# Tuning an antibody interface against a UPF0235 protein

The starting design is an antibody Fv, a pair of heavy and light variable domains, modelled against UPF0235 protein ENS88_08185 from a Limisphaerales bacterium. All structures and effects described here come from computer prediction, not from measurement.

The target sequence, which may be one domain of the protein: MKCLIPTSNGVLLKLKVQPRASKNQIVGLHGDYLRLRINAPPCENAANEALIEYLSEVLQCPKSRLSIVHGHKSSIKTLSITNMDLDHISSILESQISSK

The starting design: VH: EVQLQESGPSLVKPSQTLSLTCSVTGDSIGANDASWIRKFPGNKLEYMGYIIYRGRIYYHPSLKSRISITRDTSKNQHYLQLSSVTTEDTATYYCANFLLYYWGEGTLVTVSA VL: DIVLTQSPATLSVTPGDSVSLSCRASQSISKFLHWYQQKSHESPRLLIKYTSTLLSGIPSRFSGSGSGTDFTLSINSVETEDFGMYFCQQQYSDLFTFGGGTKLEIK

Co-folded model of the target and the binder:
Amino acid sequence: MKCLIPTSNGVLLKLKVQPRASKNQIVGLHGDYLRLRINAPPCENAANEALIEYLSEVLQCPKSRLSIVHGHKSSIKTLSITNMDLDHISSILESQISSK
Amino acid sequence: EVQLQESGPSLVKPSQTLSLTCSVTGDSIGANDASWIRKFPGNKLEYMGYIIYRGRIYYHPSLKSRISITRDTSKNQHYLQLSSVTTEDTATYYCANFLLYYWGEGTLVTVSA
Amino acid sequence: DIVLTQSPATLSVTPGDSVSLSCRASQSISKFLHWYQQKSHESPRLLIKYTSTLLSGIPSRFSGSGSGTDFTLSINSVETEDFGMYFCQQQYSDLFTFGGGTKLEIK
């Protein structure tokens, strides 16, 4: 997946985030980004925390493996995911997109 | 493909420091991280700790006072030091990448007077 | 620490038998459970990652299943090269831990 960049200890995930959604949702790929809708106010902390909570549920991993490394105040974000390989993350994310 | 090779002494006396080197070839990403694992007599495996990209380190709590994991990325080498060894530290020592997908051949270290 | 309990400690089988090896975790580890094989005088070899994903080059007679706390490695029709030690390993927590192992031996 173009939105995933492997690292020695995990993966970087490139995101385009839309707050103020009625539900959390993986929308699909657009270019190099995974597009997400997040059920949170557009406050930086609330949207970022909801994003981390949602993706930890999707990936079924502890929240401590997830951190925003770029774009804390932007709709374009880079998320670091530690201790999980690219193939595993790709498989989960592709299944979310395929389910419509 | 990543290849890892342990080197160091096969015999260490009690109270000395065990020092091992892991040499990494075949992938520059793998040269930035390592895990150390040991296998005791009786086939018990113990994860000792890691060093990963940007220098984050984790040590097994039971070893935290005696263990040091370091690296030299210019040499593609990782180093294990375990101080104040006893006969209970006799084991086969392995280095591996962080996710434990690639393992070295292992080296037996005997701690004996 | 997350404790992994493997059972049985030893399985004695004839080539051609099908077997199941159990690994139980002391708390939920989701699917972050890996299976390793170690033959005499060799390093551990990763067989299955994330509960059920076979590594390239691993025979299809190996399979893995489970989730949460209960995990199984299955070998359909054991071959002579399959004898050795089998370890489960979790990567859910930062402290990776191993099970005590199951020895698969010829009857």

Residues are numbered sequentially along each chain, not by a standard antibody scheme. The heavy chain meets a loop near the target's N-terminus, with heavy Ile29 and Asp33 against target Ser8, and heavy Ile52 and Phe98 against target Asn9. The light chain covers a second stretch: light Ser30, Phe32, Gln91 and Tyr92 share contacts with target Gln60, Cys61, Pro62 and Arg65.

Both chains converge on the target loop from Asn83 to Asp85. Heavy Phe98, heavy Leu99 and light Phe96 pack against target Asn83, and heavy Tyr101 hydrogen-bonds to target Asp85. Light Tyr50 lies over target Met84, Asp85 and His88, while light Lys49, a framework residue, forms salt bridges with target Asp85 and Asp87.

Each design below is made from, and compared with, the best one so far, called the parent.

## 1. Light Ser93His

Light Ser93His, in CDR-L3, is predicted to be deleterious. The serine only grazes target Arg65 and Asn83, yet with histidine the model finds no reliable pose for the complex. Such faint contacts do not explain the loss. The starting design remains the parent.

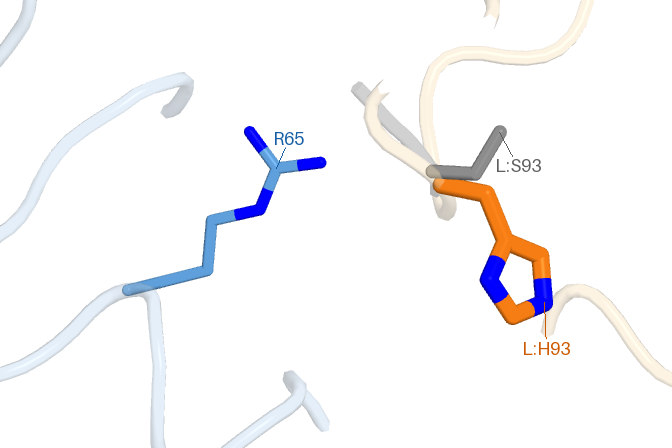
Light Ser93His near target Arg65, with the old side chain in gray, the new one in orange and target residues in blue. In every panel, a dashed line is a polar contact in that particular model; a bond that most other predictions lack is treated as absent in the text.

## 2. Heavy Asn32Tyr

With heavy Asn32Tyr in CDR-H1, the design ranks worse and is dropped. The asparagine brushes target Ser8, and the mutant cannot be placed with confidence. A large ring may be hard to accommodate beside this target loop, though no dependable structure shows a clash.

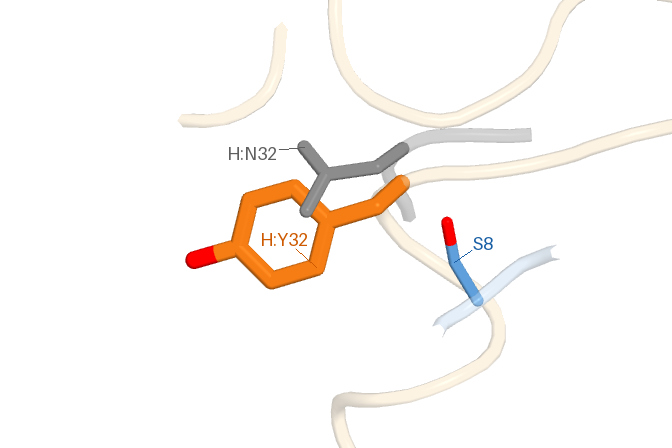
Heavy Asn32Tyr beside target Ser8.

## 3. Light Phe96Glu

Light Phe96Glu, in CDR-L3, underperforms in silico. The phenylalanine packs against target Asn83, whereas the glutamate leaves the binding mode uncertain. Replacing a ring with a carboxylate probably gives up packing and puts a charge where it is costly to strip of water. The parent is unchanged.

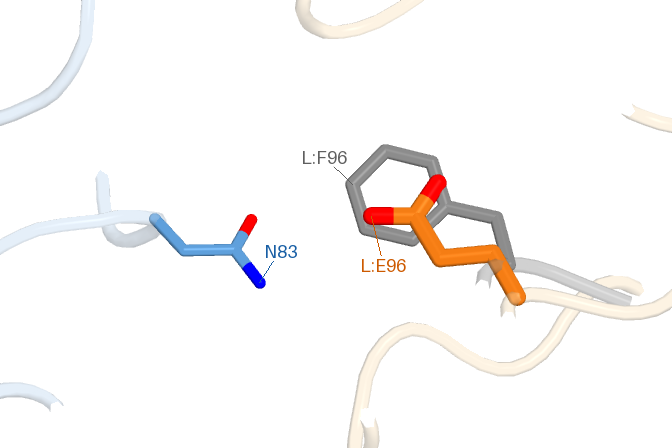
Light Phe96Glu, laid onto the earlier design's pose, with target Asn83.

## 4. Heavy Tyr53Ser and light Phe96Tyr

Heavy Tyr53Ser in CDR-H2 and light Phe96Tyr in CDR-L3 together make predicted binding much stronger. Light Tyr96 keeps the ring against target Asn83 and adds a hydrogen bond to it, a natural pairing for a hydroxyl and an amide. Heavy position 53 makes only glancing contact with target Ser8 before and after, while heavy Ile29 gains packing against target Thr7.

The new bond may help, and so may the removal of bulk near the target's N-terminal loop, but their shares cannot be separated. Both mutations are carried into the new parent.

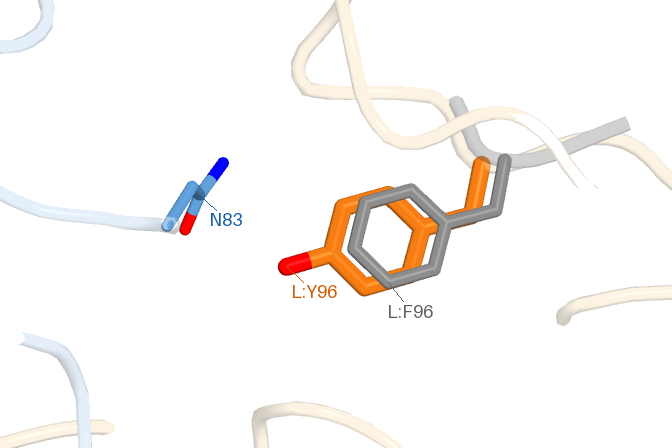
Light Phe96Tyr with target Asn83.

## 5. Heavy Phe98Ser

Heavy Phe98Ser, in CDR-H3, is predicted to be beneficial and joins the parent. The phenylalanine packs against target Asn9 and Asn83, while the serine just skims target Ser8 and Asn9. Light Tyr96 also loses its packing against target Asn83.

Lost contacts cannot themselves account for a gain. One possibility is that a small polar side chain lets these polar target loops settle more comfortably than a bulky hydrophobic ring does.

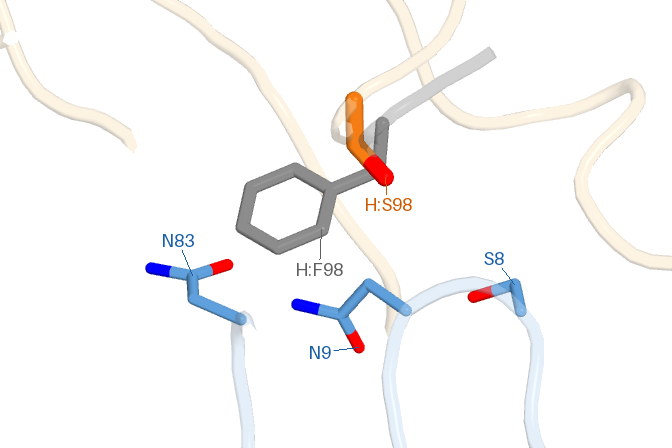
Heavy Phe98Ser among target Ser8, Asn9 and Asn83.

## 6. Light Tyr92Phe

The predicted effect of light Tyr92Phe, in CDR-L3, is neutral. The ring still packs against target Pro62 and the backbone still hydrogen-bonds to target Arg65, although packing against target Cys61 is lost. The hydroxyl therefore seems dispensable. With no gain, the parent keeps its tyrosine.

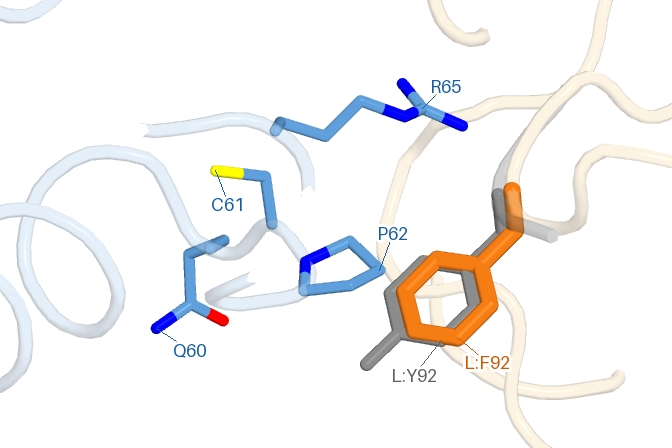
Light Tyr92Phe with target Gln60, Cys61, Pro62 and Arg65.

## 7. Heavy Asn32Gly and light Thr51Ala

Combining heavy Asn32Gly in CDR-H1 with light Thr51Ala in CDR-L2 leaves the ranking about the same. Neither position holds a steady contact with the target, before or after, which may be why trimming them matters so little. Neither mutation is kept.

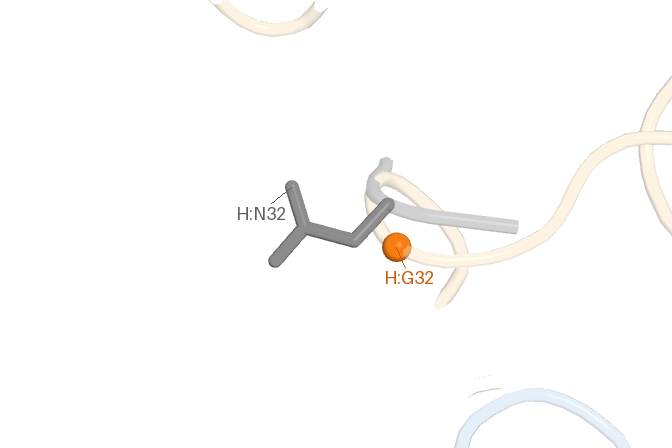
Heavy Asn32Gly, with no target residue close enough to be drawn.

## 8. Heavy Ile29Thr and light Tyr50Arg

Heavy Ile29Thr in CDR-H1, paired with light Tyr50Arg in CDR-L2, is predicted to destabilize the complex severely. In the parent, heavy Ile29 packs against target Thr7. Light Tyr50 covers target Met84, Asp85 and His88 and hydrogen-bonds to the backbone of that aspartate. The double mutant has no trustworthy pose.

Arginine might seem suited to the nearby acidic residues, but light Lys49 already pairs with them, and a flexible charged chain is a poor substitute for a flat ring. Either mutation could contribute to the loss, and both are discarded.

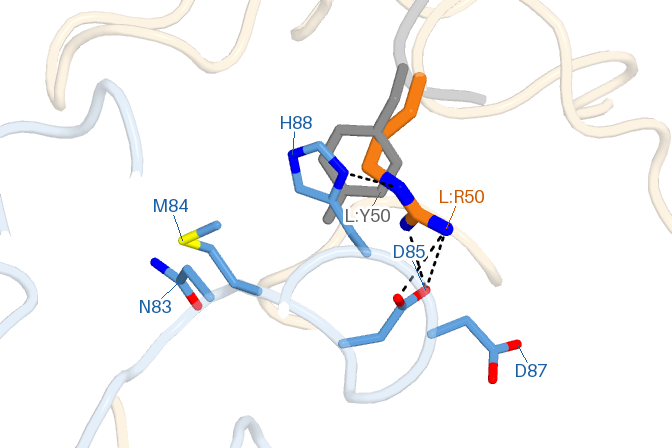
Light Tyr50Arg with target Asn83, Met84, Asp85, Asp87 and His88.

## 9. Light Ser30Asn

Light Ser30Asn, in CDR-L1, performs about as well as the parent in silico. The serine hydrogen-bonds to target Gln60, and the asparagine bonds to that residue's backbone. One small polar group appears to stand in for another. The serine stays.

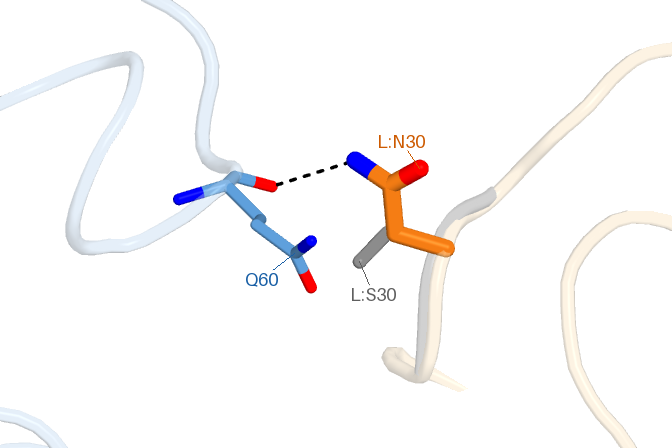
Light Ser30Asn beside target Gln60.

## 10. Heavy Arg54Ala

Predicted binding is essentially unchanged by heavy Arg54Ala in CDR-H2. Neither side chain engages the target consistently. Nearby, heavy Arg56 gains a hydrogen bond to Thr82 on a target strand, but an extra bond in a model need not bring an advantage. The mutation is not adopted.

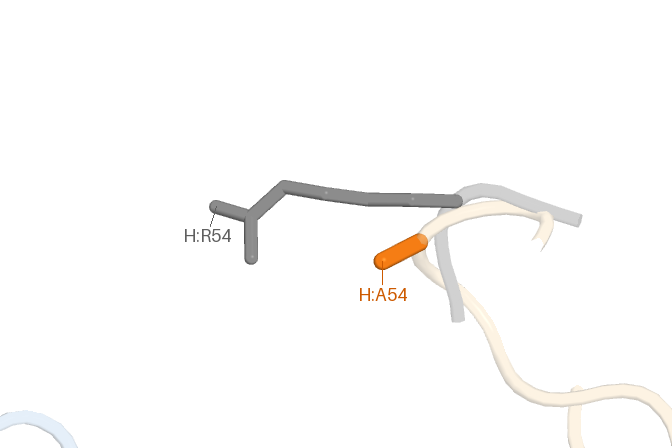
Heavy Arg54Ala, with no target residue within drawing range.

## 11. Light Ile29Val

Light Ile29Val, in CDR-L1, is predicted to be neutral. Neither residue makes a lasting contact with the target, and valine preserves the branched hydrophobic character that probably supports the antibody loop. The parent stands.

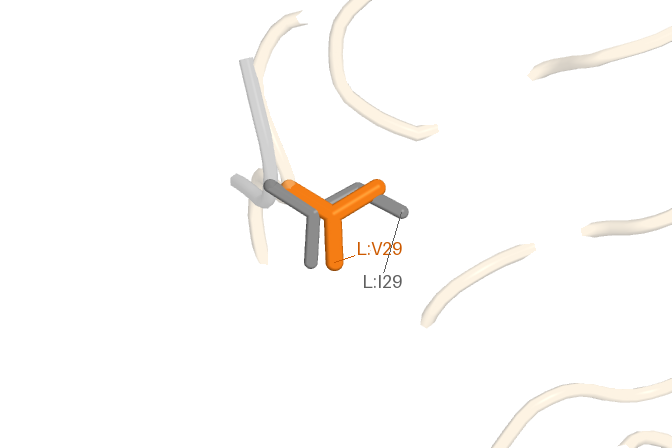
Light Ile29Val, with no target residue near enough to appear.

## 12. Heavy Ile52Asn

The design carrying heavy Ile52Asn, in CDR-H2, ranks worse than the parent and is set aside. The isoleucine lightly touches target Asn9 and Asn83, and the asparagine keeps only a faint contact with target Asn9. This small difference explains little. Isoleucine's shape may help organize the binder's surface here, and the amide finds no hydrogen bond to the target in return.

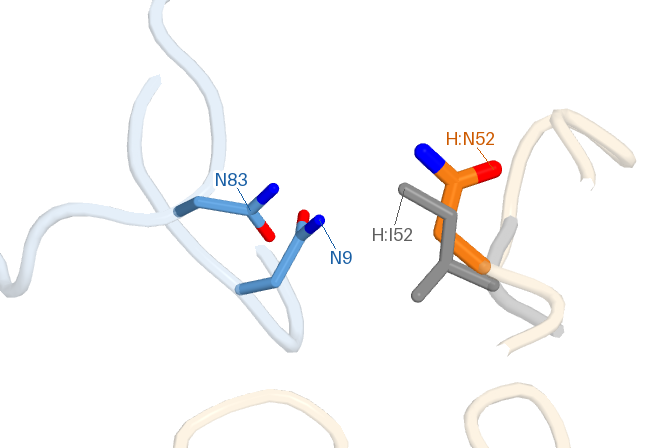
Heavy Ile52Asn near target Asn9 and Asn83.

## 13. Heavy Ser53Tyr and light Tyr96Trp

Heavy Ser53Tyr restores the original CDR-H2 residue while light Tyr96Trp enlarges the CDR-L3 ring, and the pair weakens predicted binding. In the current parent, heavy Ser53 hydrogen-bonds to target Ser8, and tyrosine trades that bond for packing against target Thr7. Light Trp96 packs against target Asn83, which the tyrosine by now only grazes.

Elsewhere, heavy Ser98 gains a hydrogen bond to the backbone of target Ser8, and light Phe32 loses its packing against target Gln60. The larger rings may shift how the target sits, though neither can be blamed alone. The parent keeps heavy Ser53 and light Tyr96.

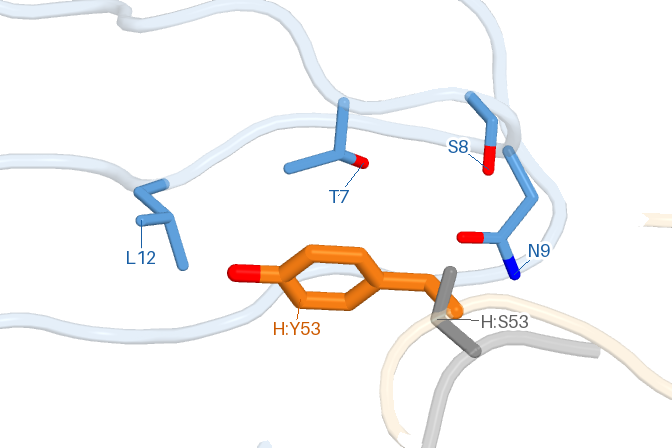
Heavy Ser53Tyr with target Thr7, Ser8, Asn9 and Leu12.

## 14. Heavy Ile52His and heavy Tyr101His

Together, heavy Ile52His in CDR-H2 and heavy Tyr101His in CDR-H3 underperform by a wide margin in silico. Heavy His52 packs against target Asn9, which the isoleucine hardly reaches. Heavy His101 keeps the tyrosine's packing against target Asp85 but loses its hydrogen bond, and light Phe32 no longer packs against target Gln60.

Histidine may be too short to replace a hydroxyl donating to the carboxylate. However, position 52 has already proved sensitive on its own, so the loss cannot be assigned to one site. Neither mutation is retained.

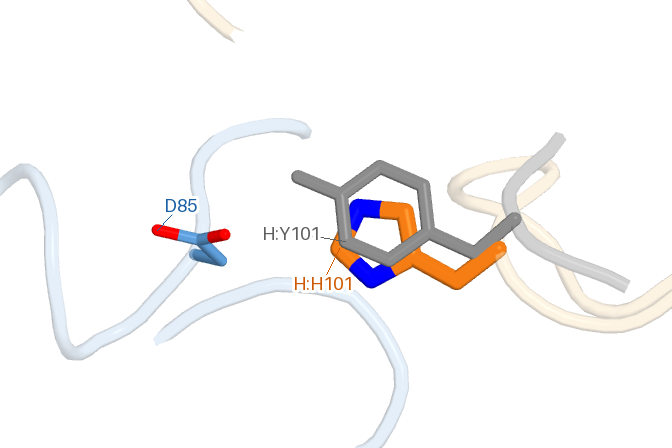
Heavy Tyr101His with target Asp85.

## 15. Heavy Ile29Ser

Heavy Ile29Ser, in CDR-H1, is predicted to destabilize the complex. The isoleucine packs against target Thr7, whereas the serine merely brushes target Ser8. Threonine offers a methyl group for hydrophobic contact, and serine probably lacks the reach and nonpolar surface to use it. The parent keeps isoleucine.

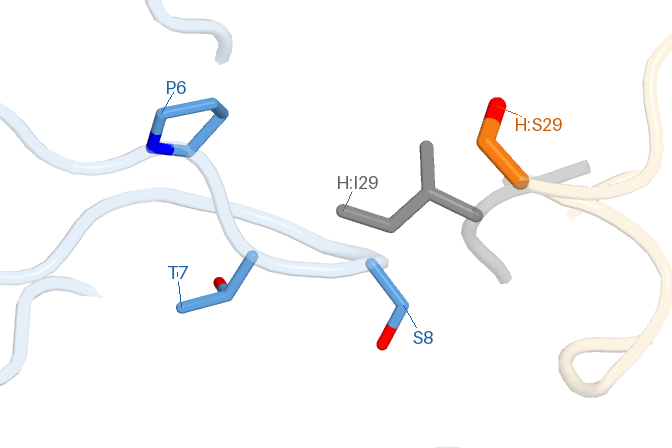
Heavy Ile29Ser near target Pro6, Thr7 and Ser8.

## 16. Light Tyr50Leu

With light Tyr50Leu in CDR-L2, predicted binding is far weaker. The tyrosine spans target Met84, Asp85 and His88, and without it the model cannot settle on a pose. Leucine is hydrophobic, but has neither a broad aromatic face nor a hydroxyl for the backbone of target Asp85. Unlike design 8, this one isolates the position and suggests that the tyrosine is an anchor. It stays in the parent.

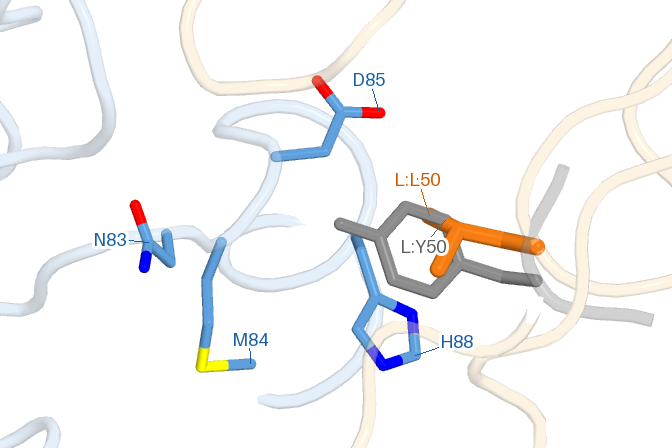
Light Tyr50Leu with target Asn83, Met84, Asp85 and His88.

## 17. Heavy Leu99Tyr

Heavy Leu99Tyr, in CDR-H3, is predicted to be strongly deleterious. The leucine packs against target Asn83 and Asp85. Tyrosine keeps those contacts, extends to target Asn9 and Met84, and hydrogen-bonds to the backbone of target Gly10. Heavy Ser98 also gains a bond to the backbone of target Ser8.

These richer contacts do not explain the result. The ring may wedge between the two target loops at some cost to the overall fit. The leucine is kept.

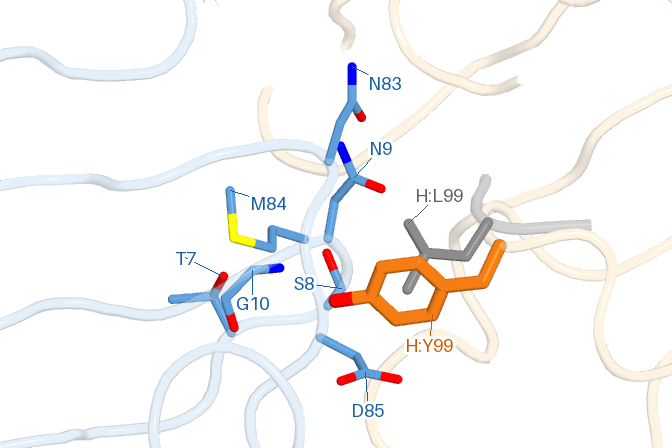
Heavy Leu99Tyr between the target loops spanning Thr7 to Gly10 and Asn83 to Asp85.

## 18. Light Ser93Trp

Light Ser93Trp, in CDR-L3, ranks about level with the parent and is not carried forward. Both side chains make only marginal contact with target Arg65. Since tryptophan is tolerated, bulk alone is an unlikely explanation for the histidine result in design 1, although that design had a different parent.

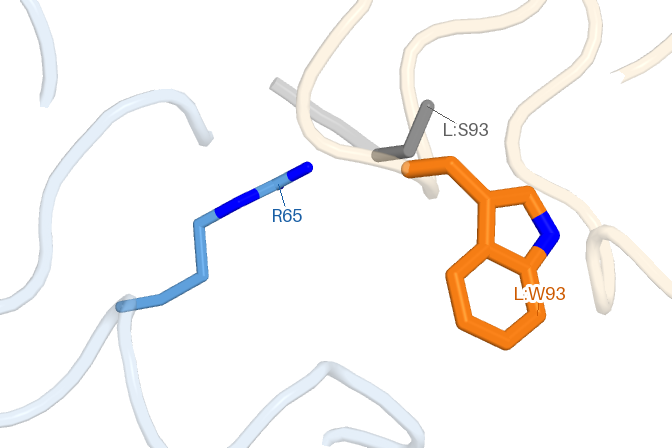
Light Ser93Trp near target Arg65.

## The best design

Design 5 is the best overall: VH: EVQLQESGPSLVKPSQTLSLTCSVTGDSIGANDASWIRKFPGNKLEYMGYIISRGRIYYHPSLKSRISITRDTSKNQHYLQLSSVTTEDTATYYCANSLLYYWGEGTLVTVSA VL: DIVLTQSPATLSVTPGDSVSLSCRASQSISKFLHWYQQKSHESPRLLIKYTSTLLSGIPSRFSGSGSGTDFTLSINSVETEDFGMYFCQQQYSDLYTFGGGTKLEIK

It carries heavy Tyr53Ser, heavy Phe98Ser and light Phe96Tyr, ranks far better than the start, and has a confidently predicted interface. Heavy Asp33 and Ser53 both hydrogen-bond to target Ser8. Heavy Ser98 and light Tyr96 touch the target only lightly in this model, so the hydrogen bond light Tyr96 makes in design 4 is not a secure explanation for the final gain.

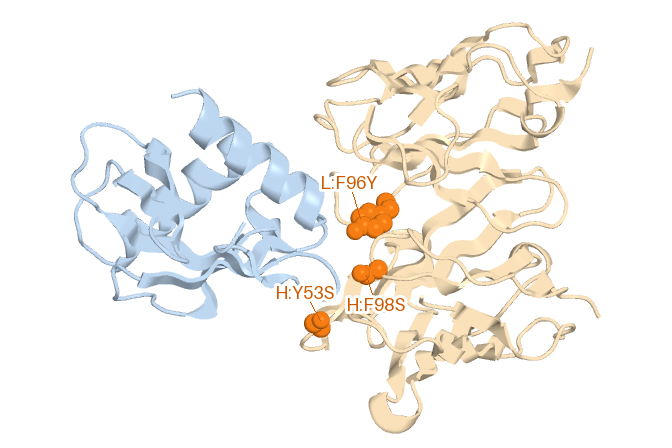
The whole final complex, with the target in pale blue, the binder in pale orange and the side chains that differ from the start as orange spheres.

## What this target wants from a binder

The predictions favor an interface centered on the target's Asn83 to His88 segment. Light Tyr50 supplies an aromatic face and a hydrogen bond, and heavy Leu99 supplies compact aliphatic packing. Heavy Tyr101 donates a hydrogen bond to target Asp85, though it is never changed alone. Light Lys49 provides a positive charge for target Asp85 and Asp87, a role seen in the models but untested by mutation.

Along the target's Thr7 to Asn9 loop, the predictions favor isoleucine at heavy 29 and 52 and a small serine at heavy 98. Serine at heavy 53 and tyrosine at light 96 are supported as a pair. Along target Gln60 to Arg65, the models use the ring of light Phe32, either serine or asparagine at light 30, either tyrosine or phenylalanine at light 92, and backbone hydrogen bonds from light 91 and 92.

The predictions argue against replacing light Tyr50, placing glutamate at light 96 or histidine at light 93, swapping heavy Ile29 or Ile52 for small polar residues, and putting bulky rings at heavy 32, 98 or 99. On this largely polar, loop-rich surface, they favor side chains that fit over those that simply touch more.